Varying a nanobody against a DUF4291 protein

The surface this nanobody covers is built largely from loops, with parts of strands and helices alongside. It mixes aromatic side chains with arginines and lysines, and includes a polar loop carrying both positive and negative charges. It belongs to a DUF4291 domain-containing protein from Bacteroidota, or possibly one domain of that protein. All structures and binding outcomes here are computed estimates, and none has been measured.

Target sequence: MSLHLYKQSLTLLPQNGQHILAHQTGNDMVVYQAYKPGIAKFAVDNQFLGGPDFSFTRMSWIKPNFLWMMYRCGWAEKENQERVLAIWIAQKDFEEILRQAVFSSFNPQYYRDHDHWKNELSLKEVRLQWDPDHDPYGNKVERRAIQLGLKGEMLRFFSSKIKSIEDITDFVNQQKNLLDHHGLDELEVPVETIFKTSDPILNKQIGITTV

Starting nanobody: QVQLVESGGGLVQAGDSLRLSCAASGRTLSDFDTAWFRQAPGKEREFVAAISKKGRDTYYADSVRGRFTISKDNAKNTVNLRMNSLKSEDTAIYYCAASADYYFDGAYFPEEYDYWGQGTQVTVSS

Structure prediction before any mutation:
């Protein structure tokens, strides 16, 4: 996984808007999850999600943005989020997940009324949310970041399409230690670039900012 | 297998404080992630605050951050919500919810919680 200095990323990434930022190589991309050790160990050992502590009927969230995953899991310090997984999937499979998404909140630009939106929620197993992105210290920035909640058959689809799973917690801990003791100057993060689907209609439907 | 009962609601003036309590029976709340949700008339149930099983981590909706504090009292088997600087838009029925699940990342969504109380009314007059 390619890394660069956080300070280098500041001149490369969009300053505002709703953009899917992801570490991408060829036709593949990384999404992140944080779990308790037992779930993470099963996932790494088997290269799919499962095991006695895992449930496909519970919503599991994926994030393509590394720093947003760090904000959410507290740099792997939060309860039940002590292990961070980098999960590789094909861009086309990520696009399929996006096609099945319903916004987690009602928005009249995308749904006729609350009943239409609630019906979509009852039929679909992917939730989509745009939240503020965050700097390494957890301060909000103007740019918005995506997260996707998966359950049921869409979570099984995701698990079946995983190309590889890497536990990156040692890297996360090393970078957190650098941040705590040396500030931003030595902090390294994965290289992230803008992802767009192959379908301009879909990009609009999920709220991607047009450039 | 856990039963939740909210208390502490009432009618207050804008700027006042209230403390809500959620008492659990049947099982210890240390086995559950716990949250407060609220529902105003004509609106969807919305997330307010959550606290992890061991009480180490807390989560807040942006609309209440800095004004509300969630805490656990292991001795009383309760989860509390201290609400300061109340506003008219805080008027709602407040619900306590619990989940034994380890997928806390989805704490903001009602579908992630298995157990619910009956709710307590909070009314803030201007």

Residues are numbered sequentially along each chain, not by an antibody scheme. The nanobody's binding loops are CDR1, CDR2 and CDR3. Each variant is made from, and compared with, the working design, meaning the best one so far.

The first variant has isoleucine in place of Phe104 and phenylalanine in place of Tyr108, both in CDR3. The pair is expected to help. Phe104 had no steady contact, whereas Ile104 makes a backbone hydrogen bond to the target's Gln81. Without its hydroxyl, residue 108 loses a hydrogen bond to the target's Arg72 and only grazes it. The binder's Ala107 now rests against the target's Trp61, but its Asp105 loses salt bridges to the target's Lys63 and Arg72. These mixed contacts do not clearly explain the gain. Both changes enter the working design.

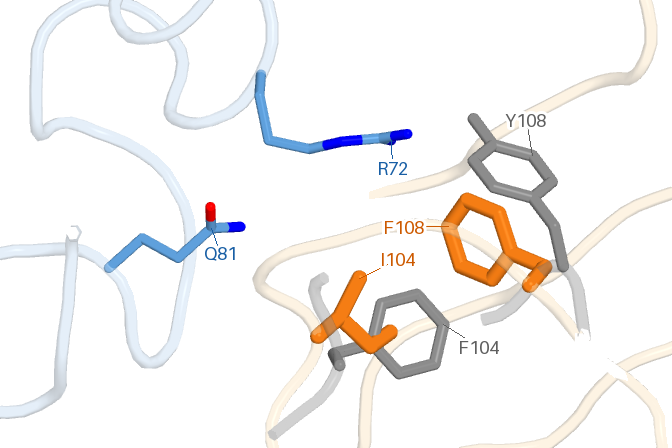
Isoleucine in place of Phe104 and phenylalanine in place of Tyr108, with old side chains in gray, new ones in orange and the target's Arg72 and Gln81 in blue. The close-ups each come from a single predicted structure, whose polar contacts are dashed; the text goes by what most predictions agree on, which may be fewer bonds.

Histidine in place of Arg56, in CDR2, gives a predicted gain. The arginine hydrogen-bonded to the backbone of the target's Glu77 and lay against its Glu79, which the shorter histidine hardly reaches. Elsewhere, the binder's Tyr103 picks up a hydrogen bond to the backbone of the target's Ser55. The local contacts do not account for the gain, but they suggest that the arginine's are dispensable. His56 is kept.

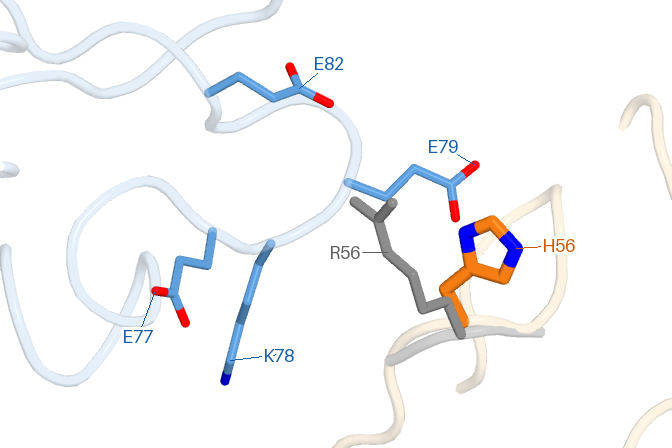
Histidine in place of Arg56, beside the target's Glu77, Lys78, Glu79 and Glu82.

With leucine in place of Asp33 in CDR1 and threonine in place of Ser52 in CDR2, the nanobody is more likely to bind, by the model. Residue 33 has no steady target contact in either form. Threonine keeps serine's hydroxyl, along with its hydrogen bond and packing against the target's Glu79. The binder's Lys53 and Tyr102 gain hydrogen bonds to the target's Glu79 and Asn80, respectively, while CDR3 loses backbone bonds to the target's Lys63 and Arg72. The benefit may be indirect, through loop shape, and cannot be assigned to either change. Both are carried forward.

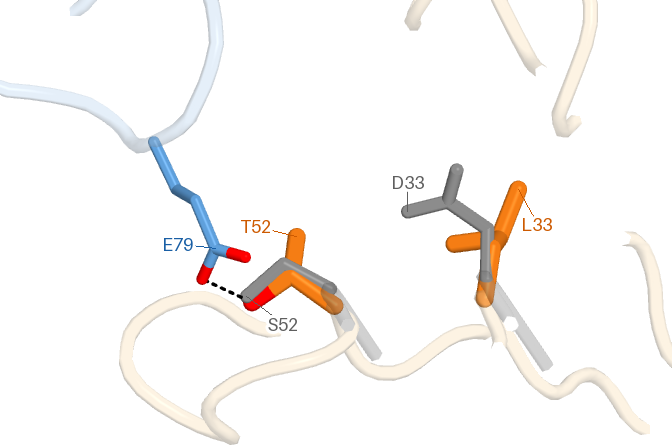
Threonine in place of Ser52 and leucine in place of Asp33, shown with the target's Glu79.

Next come asparagine in place of Tyr102, valine in place of Ile104 and leucine in place of Phe108, all in CDR3. The result is a large predicted loss. Tyr102 leaned on and hydrogen-bonded to the target's Asn80, while asparagine turns to the target's Lys36 and Asp53 instead. Ile104 and Phe108 both lie against the target's Arg72 in the working design, but valine retains only the target's Gln81 and leucine scarcely touches the arginine. Three smaller side chains plausibly leave this surface poorly filled. The working design is unchanged.

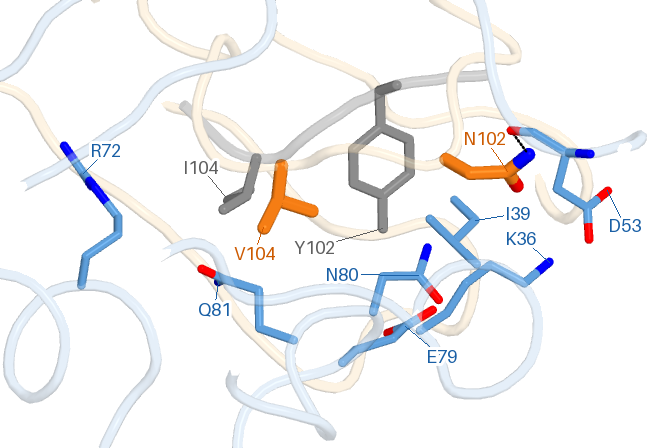
Asparagine in place of Tyr102 and valine in place of Ile104, among target residues including Lys36, Asp53, Arg72, Asn80 and Gln81.

Another variant has glutamate in place of Thr52 and lysine in place of His56 in CDR2, with phenylalanine in place of Tyr103 in CDR3. Together they are expected to help. Glu52 gives up threonine's hydrogen bond to the target's Glu79 and sits close to that like charge, but it forms a hydrogen bond to the target's Asn80. Lys56 only brushes the target's Glu77. Phe103 loses tyrosine's contacts with the target's Ser55 and Met59, yet still nestles among the target's Tyr35, Phe54, Arg58 and Ser60, suggesting that the ring matters more than the hydroxyl. No single change can be credited, and all three join the working design.

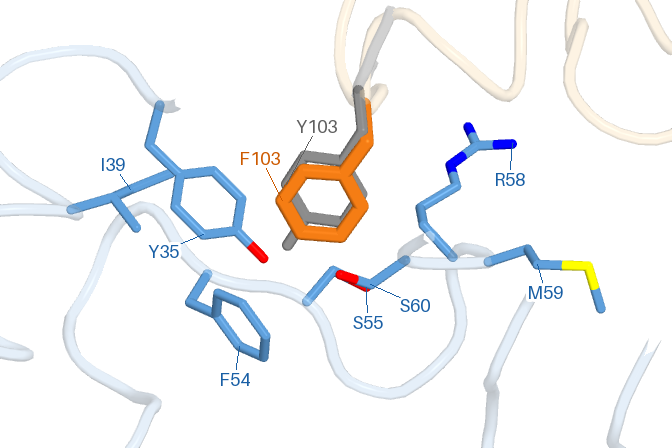
Phenylalanine in place of Tyr103, surrounded by target residues including Tyr35, Phe54, Ser55, Arg58 and Ser60.

Lysine in place of Glu52, alone in CDR2, is expected to hurt badly. A positive charge might seem suited to the target's Glu79, but lysine bonds to that residue's backbone and forms no salt bridge. The hydrogen bond to the target's Asn80 disappears, as does one from the binder's Ser99 to the target's Arg58. These bonds may be worth more than relieving the repulsion between glutamates. Glu52 stays.

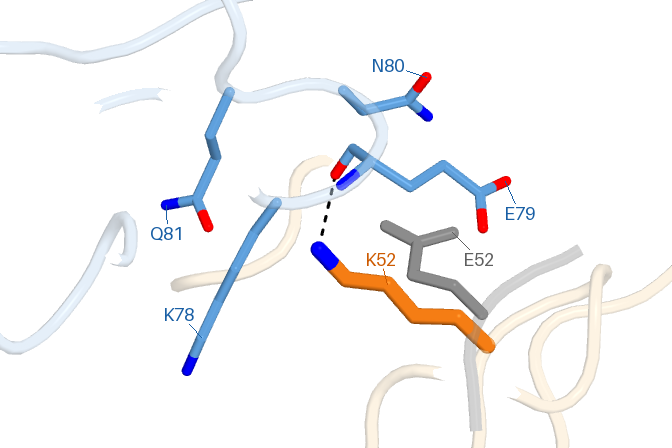
Lysine in place of Glu52, next to the target's Lys78, Glu79, Asn80 and Gln81.

Glutamate in place of Ile104 and serine in place of Asp105, both in CDR3, make binding much less likely, by the model. Residue 104 touches the target's Gln81 either way. In the working design, Asp105 again forms salt bridges to the target's Lys63 and Arg72, and it packs against the target's Trp61. Neutral serine keeps only the tryptophan contact. Losing the acid beside two positive charges is the likeliest cause, though it is not tested alone. Neither change is kept.

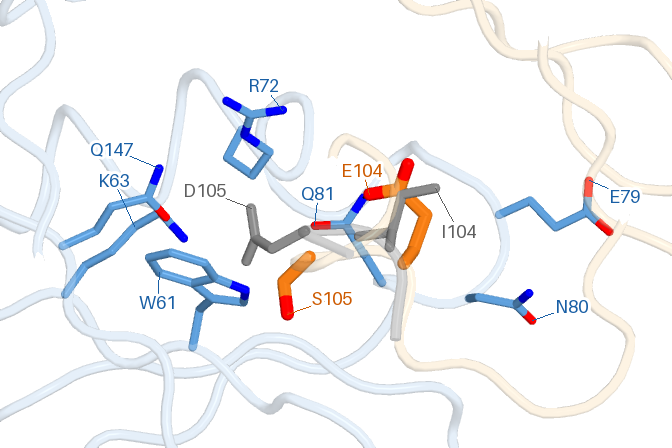
Serine in place of Asp105 and glutamate in place of Ile104, near the target's Trp61, Lys63, Arg72 and Gln81.

Aspartate in place of Lys54 in CDR2, with glutamine in place of Phe103 in CDR3, brings a steep predicted loss. Residue 54 keeps its backbone hydrogen bond to the target's Glu79 but now sets another negative charge beside it. Of the target residues that surrounded the phenylalanine ring, glutamine touches only Phe54. Both repulsion and lost packing could contribute, and the variant is dropped.

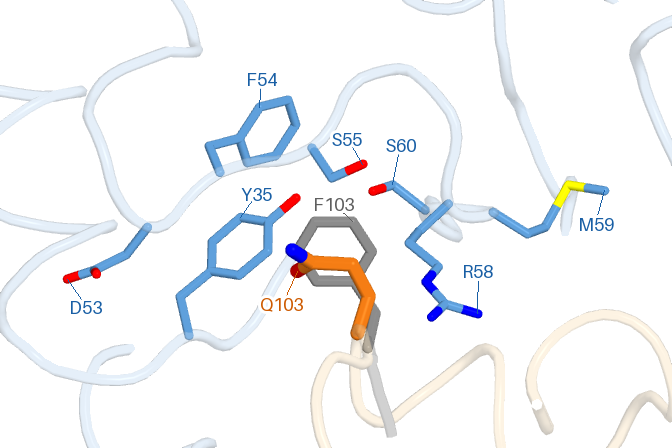
Glutamine in place of Phe103, with target residues including Tyr35, Phe54, Arg58 and Ser60.

A variant with glutamate in place of Tyr59 in CDR2 and tyrosine in place of Asp114 in CDR3 is far less likely to bind, by the model. Tyr59 rested on the target's Lys78 and hydrogen-bonded to its Gln81, while Asp114 formed a salt bridge with the target's Arg58. The variant cannot be placed on the target with confidence, so its contacts are unknown. Removing supports from two loops at once may be the reason. The working design stands.

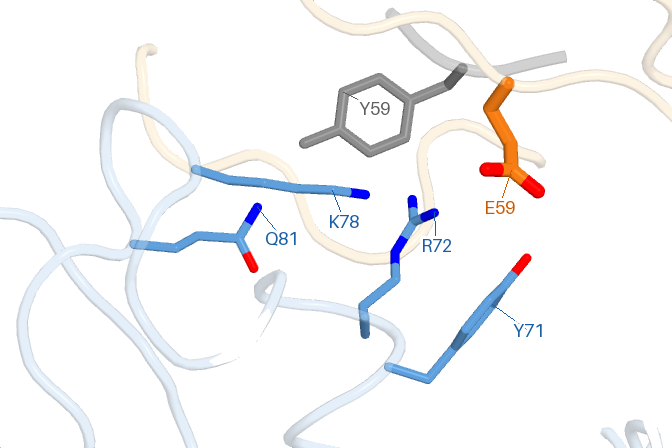
Glutamate in place of Tyr59, shown with the target's Tyr71, Arg72, Lys78 and Gln81.

Asparagine in place of Phe103 and leucine in place of Ile104, in CDR3, are expected to hurt considerably. Leucine meets the target's Gln81 as isoleucine did. Asparagine hydrogen-bonds to the target's Ser60 but loses the ring's packing on the target's Tyr35, Phe54 and Arg58. As with glutamine, a polar amide seems a poor substitute for a broad aromatic face here. Both changes are discarded.

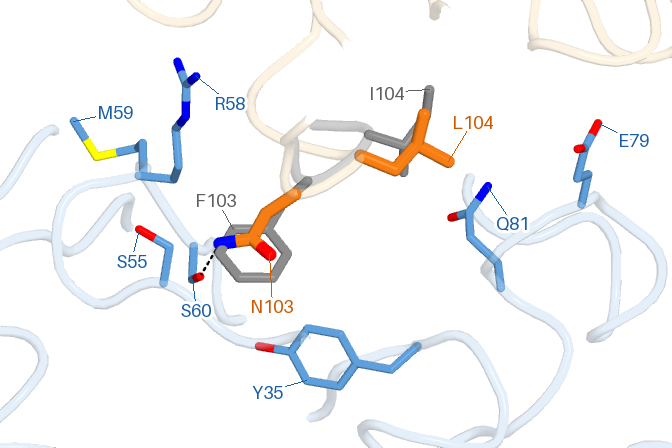
Asparagine in place of Phe103 and leucine in place of Ile104, near the target's Tyr35, Arg58, Ser60 and Gln81.

For tyrosine in place of Asp57, in CDR2, the predicted loss is large. Both side chains touch the target's Lys78, but the hydrogen bond shifts from the backbone of the target's Glu79 to that of its Glu77. The binder's Glu52 loses its bond to the target's Asn80, and its Tyr59 loses both the target's Lys78 and Gln81. The bulky ring appears to unsettle its neighbors, outweighing any benefit from removing a charge near Glu79. Asp57 remains.

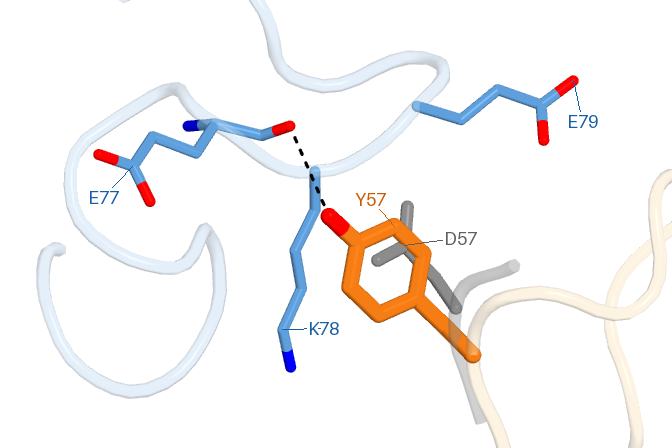
Tyrosine in place of Asp57, against the target's Glu77, Lys78 and Glu79.

Threonine in place of Tyr59 in CDR2 and glutamate in place of Gly106 in CDR3 leave the nanobody much less likely to bind, by the model. Glycine barely reached the target's Trp61, whereas glutamate packs against it and forms salt bridges with the target's Lys63 and Arg72. However, threonine makes no steady contact where tyrosine held the target's Lys78 and Gln81, and the nanobody adopts a different pose. The new salt bridges therefore belong to another arrangement and are not simple additions to the old one. The variant is set aside.

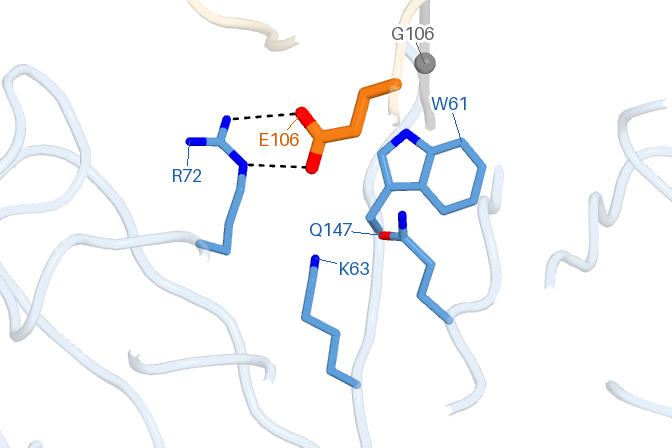
Glutamate in place of Gly106, with the old binder laid onto the new pose beside the target's Trp61, Lys63, Arg72 and Gln147.

Glycine in place of Glu52 in CDR2, with glutamate in place of Phe109 in CDR3, is expected to hurt severely. Glycine has no side chain to reach the target's Asn80, and the binder's nearby Lys54 loses its hold on the target's Glu79. Phe109 packed against the target's Trp61, a favorable pairing of aromatic rings, but glutamate hardly touches it. Either loss could matter, and neither change is adopted.

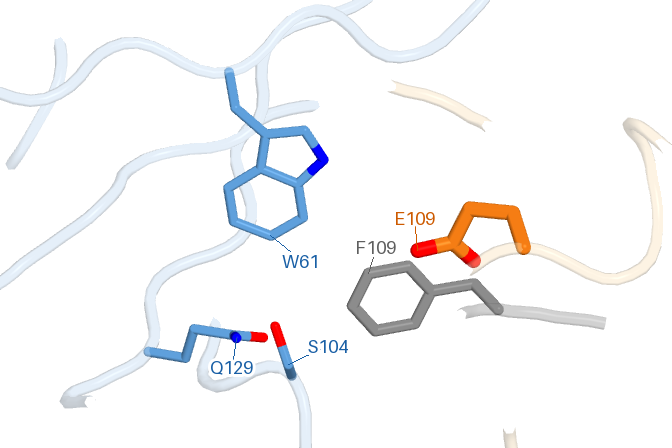
Glutamate in place of Phe109, near the target's Trp61, Ser104 and Gln129.

Arginine in place of Tyr59 in CDR2, plus glycine in place of Ser99 and leucine in place of Phe108 in CDR3, yields a heavy predicted loss. The original residues contacted the target's Lys78 and Gln81, its Arg58 and its Arg72, respectively. No reliable pose emerges for the variant, so the cause cannot be traced, although every replacement of Tyr59 has come with a lost or altered pose. The working design is retained.

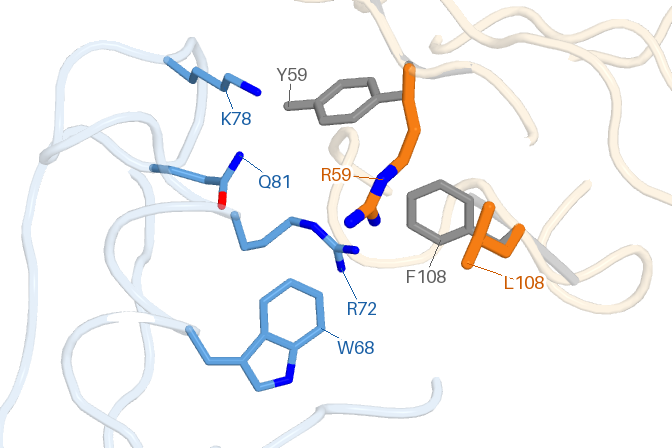
Arginine in place of Tyr59 and leucine in place of Phe108, with the variant laid onto the earlier design's pose near the target's Trp68, Arg72, Lys78 and Gln81.

Serine in place of Glu52 and serine in place of Asp57 in CDR2, with phenylalanine in place of Ile104 in CDR3, make binding far less likely, by the model. The serines remove two negative charges near the target's Glu79, and both hydrogen-bond to that residue. Phe104 touches the target's Gln81 as isoleucine did. Yet residue 52 no longer bonds to the target's Asn80, and the binder's Ser99 loses the target's Arg58. The contacts only partly explain so large a drop, and the changes are not kept.

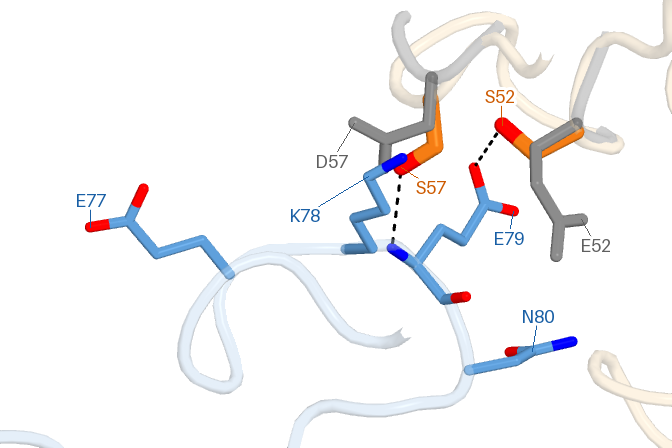
Serine in place of Asp57 and serine in place of Glu52, along the target's Glu77, Lys78, Glu79 and Asn80.

The best design overall is the working design, which differs from the start by Leu33, Glu52, Lys56, Phe103, Ile104 and Phe108. It is far more likely to bind than the starting nanobody, by the model, and its interface is predicted with confidence.

Final nanobody: QVQLVESGGGLVQAGDSLRLSCAASGRTLSDFLTAWFRQAPGKEREFVAAIEKKGKDTYYADSVRGRFTISKDNAKNTVNLRMNSLKSEDTAIYYCAASADYFIDGAFFPEEYDYWGQGTQVTVSS

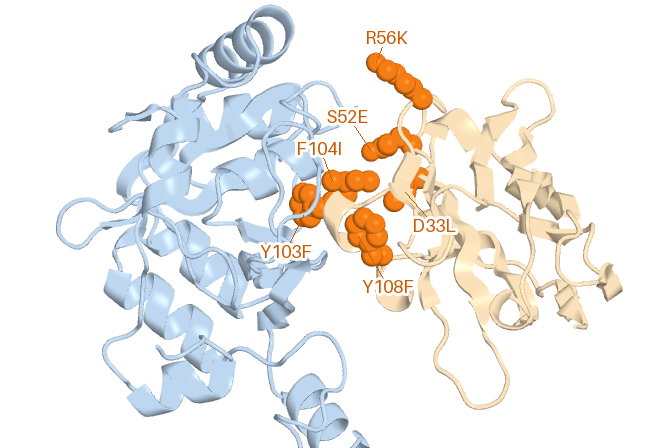
The whole final complex, with the target in pale blue, the binder in pale orange and the side chains that differ from the start as orange spheres.

For this target, the predictions favor a CDR3 that combines aromatic rings with acids. Binder position 103 suits a ring among the target's Tyr35, Phe54, Arg58 and Ser60, while Phe108 and Phe109 cover the target's Arg72 and Trp61. The binder's Asp105 pairs with the target's Lys63 and Arg72, and its Asp101 and Asp114 pair with the target's Arg58, which its Ser99 also holds. The binder's Tyr102 and Ile104 meet the target's Asn80 and Gln81. Most of these preferences are inferred from combined changes.

In CDR2, the predictions favor a fit to the target's loop from Lys78 to Gln81: glutamate at 52 reaching Asn80, lysine at 54 beside Glu79, a compact aspartate at 57 and tyrosine at 59. Position 56 appears to need little direct contact. The clearest things to avoid, each tested alone, are lysine at 52 and tyrosine at 57. The predictions also discourage trading the interface rings for smaller or polar side chains, removing the CDR3 acids, and choosing residues near the target's Glu79 by charge alone.